Interviewer: The target is the SufBD protein from Oscillospiraceae, possibly just one domain of it: MRGRAMTPVTQPELARLLEGLRDRNAAEGYACLKQLLAESGRTAAVYPHWDALIALTEEESAYLRARGLLLLAANARWDTENRLDRDLERLLAHLTDKKPTVARQFLAALPQVAQARPDLAPRIRQALLCADTSAYPDSTRPLVEKDLRAALNALQTPAG

The starting design is a 91-residue minibinder: SAEEFVKELLELFEKHFGGFYDEWRNDFKDIYELIVEEIEESGGKYSQEEIIKKIKKLFKDFDDELEDMFDQLKETEEFKELLEKHGFHHH

How does it sit?

Designer: Its second helix runs across the target's Y30, Y63 and T101, with binder E23, D27 and D30 forming salt bridges to the target's R67, R104 and K146. On the third helix, D61 meets target P137 and S139, while F62 rests against T101, T140 and L143. The fourth helix reaches target K99 through D64 and Y63 through E65. All structures and outcomes here are computed predictions, with no binding measured.

Interviewer: Each trial mutates the binder and is compared with the baseline, the best design so far. What happens with D27A and L58N?

Designer: Predicted binding is greatly reduced. Binder D27 originally touches target T101 and pairs with R104, while L58 only grazes S139. The mutant cannot be placed reliably on the target. Losing the salt bridge may matter, but the two mutations can't be separated.

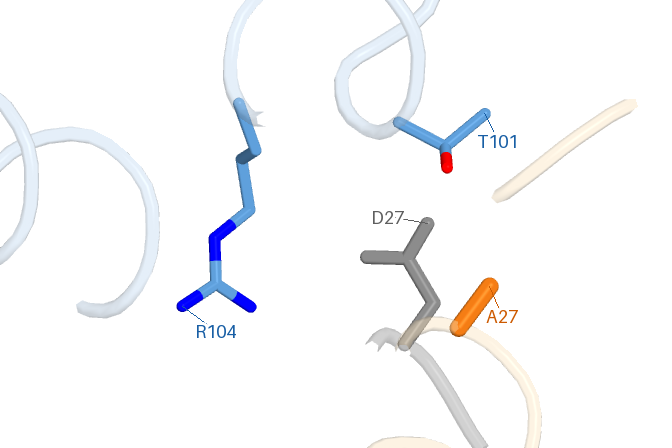
D27A near target T101 and R104, with the old side chain gray, the new one orange and target residues blue. Here and below, any dashes link polar atoms that lie close in one sampled model; the text follows the consensus of the predictions, so the two can differ.

Interviewer: And D61Y, on the third helix?

Designer: It sharply reduces predicted binding. The aspartate fits against the target's P137 and S139 loop and hydrogen bonds to the serine. With tyrosine, the binder's placement becomes uncertain, perhaps because this spot has no room for a ring.

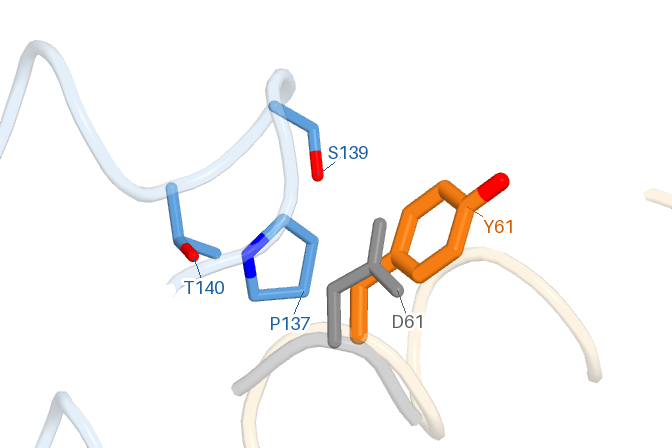
D61Y with target P137, S139 and T140.

Interviewer: What about L58W alone?

Designer: Predicted binding is much reduced. Leucine and tryptophan both just brush target S139, so the contacts don't explain it. Leucine may help hold the binder's own helices in position.

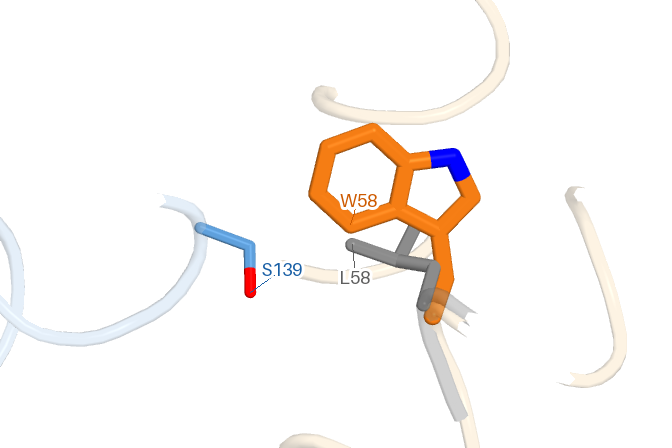
L58W beside target S139.

Interviewer: What does E23Y do on the second helix?

Designer: It reduces predicted binding. The glutamate lies against target Y30 and pairs with R67. Tyrosine instead meets target Y63, T101 and Q105, with a backbone hydrogen bond to Q105. Polar contacts appear elsewhere, but binder W24 loses its packing with Y63, and D27 and F62 lose theirs with T101. The gains apparently don't repay the lost salt bridge and packing.

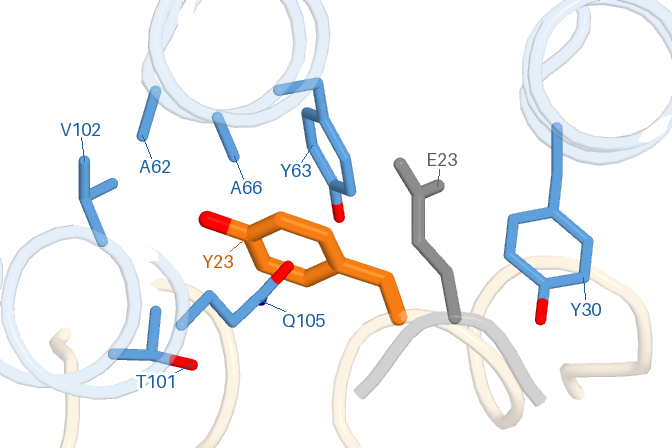
E23Y among target Y30, Y63, T101 and Q105.

Interviewer: How do W24Q and L58Q fare together?

Designer: The reduction in predicted binding is large. Binder residue 24 trades ring contact with target Y63 for hydrogen bonds to T101 and Q105. Q58 hydrogen bonds to target S139, while binder F62 slips off T101. Polar bonds may be poor substitutes for hydrophobic side chains here, though either mutation could be responsible.

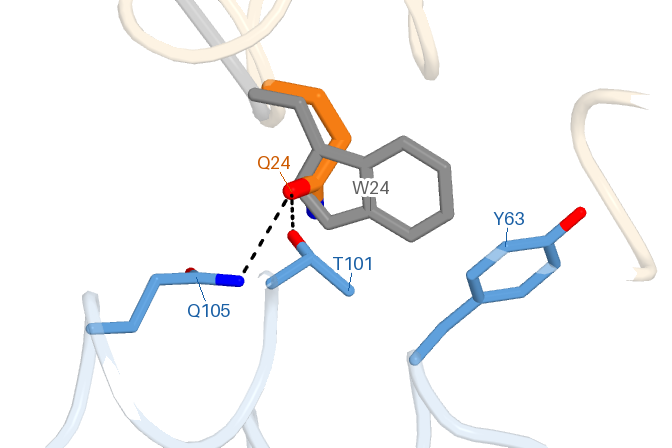
W24Q with target Y63, T101 and Q105.

Interviewer: And D22Q with D64G?

Designer: Predicted binding is reduced. Glutamine keeps the aspartate's contact with target Y30, but glycine gives up the salt bridge to K99 and hardly reaches it. Glycine also tends to loosen helices, making D64G the likelier cause, though it isn't tested alone.

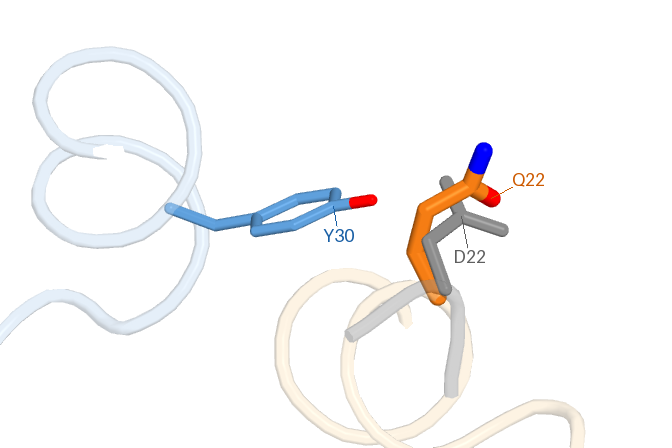
D22Q beside target Y30.

Interviewer: What comes of N26R with L66F?

Designer: Predicted binding is improved, and both mutations enter the baseline. Neither original residue touches the target consistently. Now R26 forms a salt bridge with target D147, despite lying near the positive R104, and F66 rests on T101. Binder E23 and W24 also gain contact with target Q105, while F20 loses packing with A26 and Y63, and D27 with T101. Either new side chain, or both, could bring the benefit.

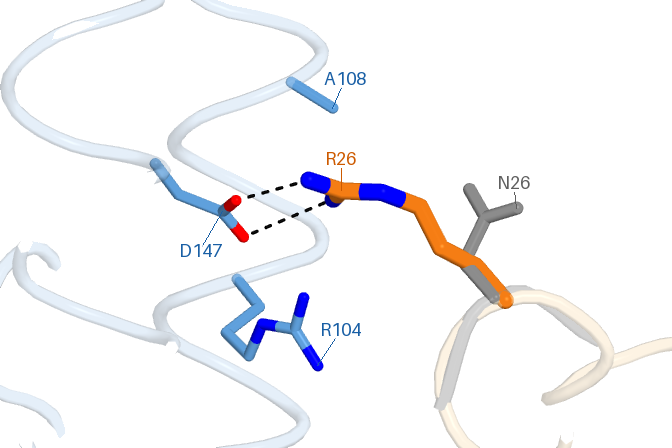
N26R with target R104, A108 and D147.

Interviewer: How about F62S, on the third helix?

Designer: That greatly reduces predicted binding. The phenylalanine covers target T101, T140 and L143, whereas serine only skims P100, T101 and T140. Binder F20 regains its packing, but D30 loses its salt bridge to target K146. The ring seems to be a hydrophobic anchor that a small polar group can't replace.

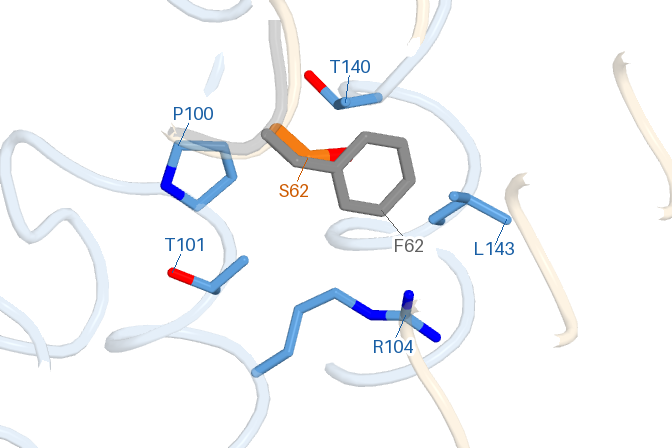
F62S with target P100, T101, R104, T140 and L143.

Interviewer: What does D30R do?

Designer: Predicted binding is strongly reduced. Arginine still touches target L143, but the aspartate's salt bridges to R104 and K146 are gone. A positive charge beside those positive residues is probably repelled.

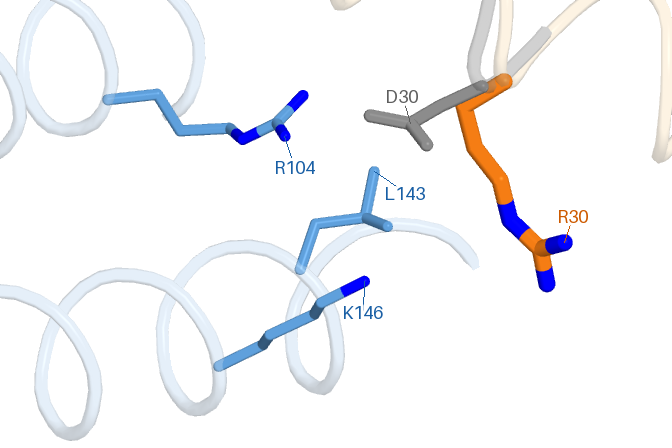
D30R with target R104, L143 and K146.

Interviewer: And R26F?

Designer: Here predicted binding is reduced. Phenylalanine removes the positive charge near target R104, but also the salt bridge to D147, and finds no lasting contact. That suggests the arginine's bridge is worth having despite the nearby like charge.

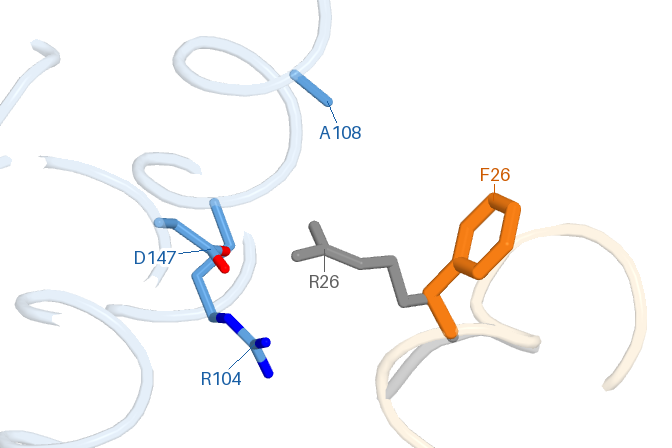
R26F with target R104, A108 and D147.

Interviewer: What about D30E?

Designer: Predicted binding is essentially unchanged, so the baseline keeps D30. Glutamate preserves the bridges to target R104 and K146 and the contact with L143, while binder D27 regains T101. Taken with D30R, this suggests charge matters more here than exact length.

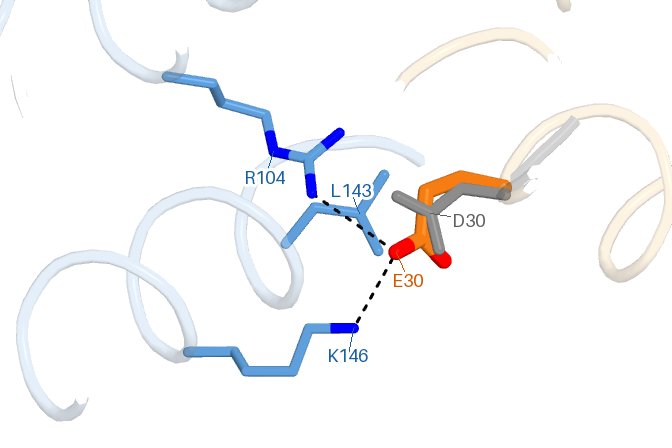
D30E with target R104, L143 and K146.

Interviewer: What happens with M69H, on the fourth helix?

Designer: It improves predicted binding and joins the baseline. Neither methionine nor histidine keeps a regular contact with the target, so the contacts offer no explanation. An indirect effect on the binder's own structure is possible.

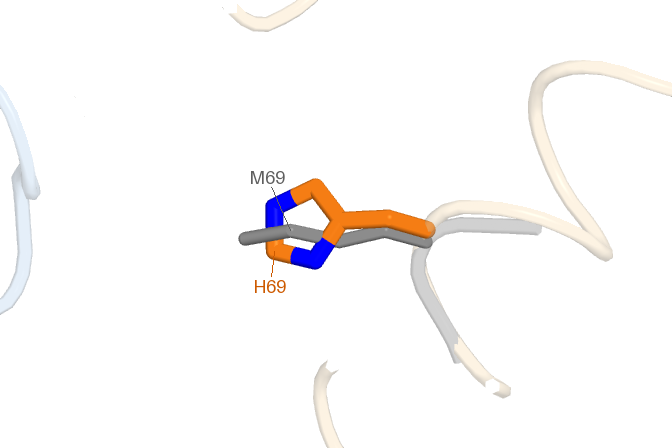
M69H, with no target residue close enough to be drawn.

Interviewer: And D63S, in the binder loop before that helix?

Designer: Predicted binding is reduced. In the baseline, this aspartate both touches target K99 and forms a salt bridge with it. Serine keeps only the touch. Binder W24 adds contact with target A66, and E65 hydrogen bonds to target S61 and the A62 backbone, but these apparently don't make up for the missing charge.

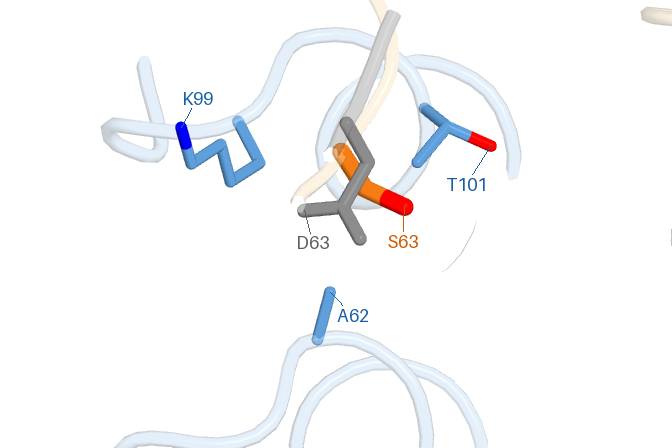
D63S with target A62, K99 and T101.

Interviewer: How does D22E with E33K turn out?

Designer: It leaves predicted binding about the same, and neither is kept. Either acid at binder position 22 lies against target Y30. Position 33 stays largely clear of the target, which may be why reversing its charge is tolerated.

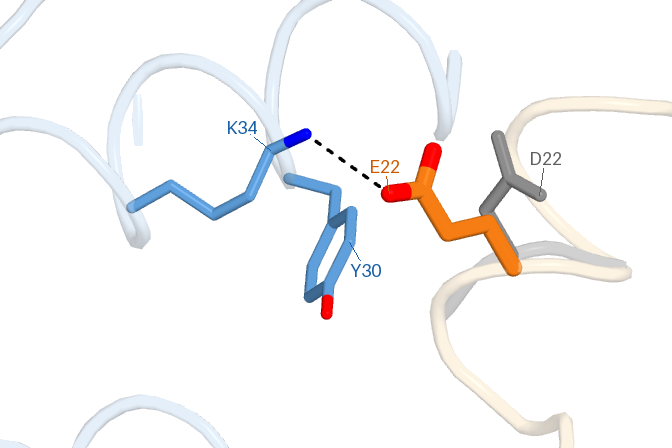
D22E with target Y30 and K34.

Interviewer: What about F20V with W24F?

Designer: Predicted binding is little changed, so the baseline stands. Binder F20 only brushes target A26, whereas valine meets Y63. F24 covers target Y63, T101 and Q105 just as tryptophan does. Binder F66 and H69 gain contacts with Y63, but D63 loses its hold on target K99. The gains and losses may cancel.

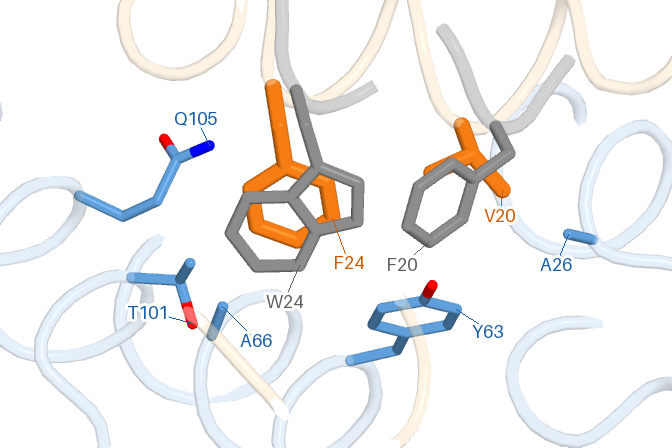
W24F and F20V with target A26, Y63, A66, T101 and Q105.

Interviewer: And D22E with E67A?

Designer: Predicted binding is effectively unchanged, and the pair isn't adopted. Binder residue 22 still rests against target Y30, and neither glutamate nor alanine at 67 engages the target steadily, so the interface looks much as before.

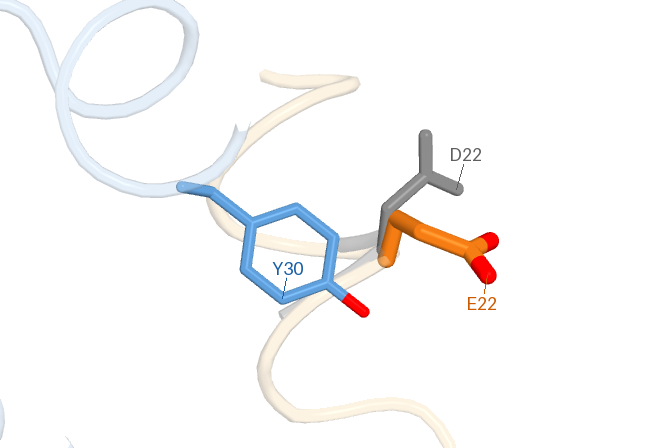
D22E beside target Y30.

Interviewer: Which design is best overall?

Designer: The one carrying N26R, L66F and M69H. Its predicted binding is greatly improved over the start, and its interface is modelled with confidence.

Its sequence is: SAEEFVKELLELFEKHFGGFYDEWRRDFKDIYELIVEEIEESGGKYSQEEIIKKIKKLFKDFDDEFEDHFDQLKETEEFKELLEKHGFHHH

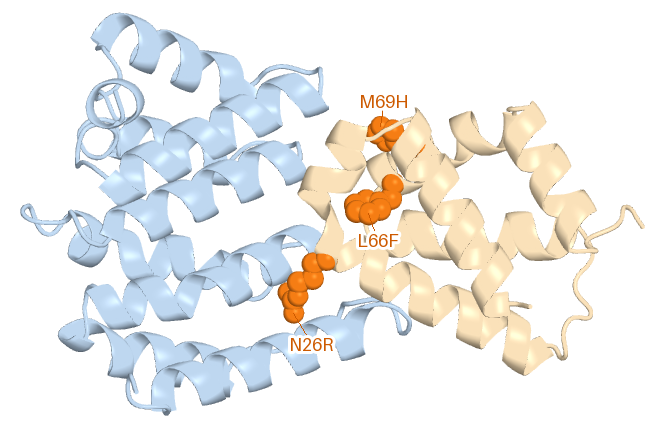
The final complex, with the target pale blue, the binder pale orange and side chains that differ from the start as orange spheres.

Interviewer: So what does this target want from a binder?

Designer: The predictions favor aromatic packing around target T101, flanked by matched charges. Binder F62 covers T101, T140 and L143, supported by F66 and a ring at 24, which also reaches target Y63 and Q105.

They favor acids facing the target's positive residues: binder E23 toward R67, aspartate or glutamate at 30 toward R104 and K146, and D63 toward K99. Binder D27 and D64 fit that pattern, though each is changed only alongside another mutation. Position 26 suits an arginine reaching target D147, and 61 a small aspartate against the S139 loop. Leucine at 58 and histidine at 69 are also preferred, for reasons the contacts don't reveal.

They weigh against a positive charge at binder position 30, bulky rings at 23, 26, 58 or 61, and serine at 62 or 63. Extra hydrogen bonds are no sure gain when they cost a salt bridge or hydrophobic packing.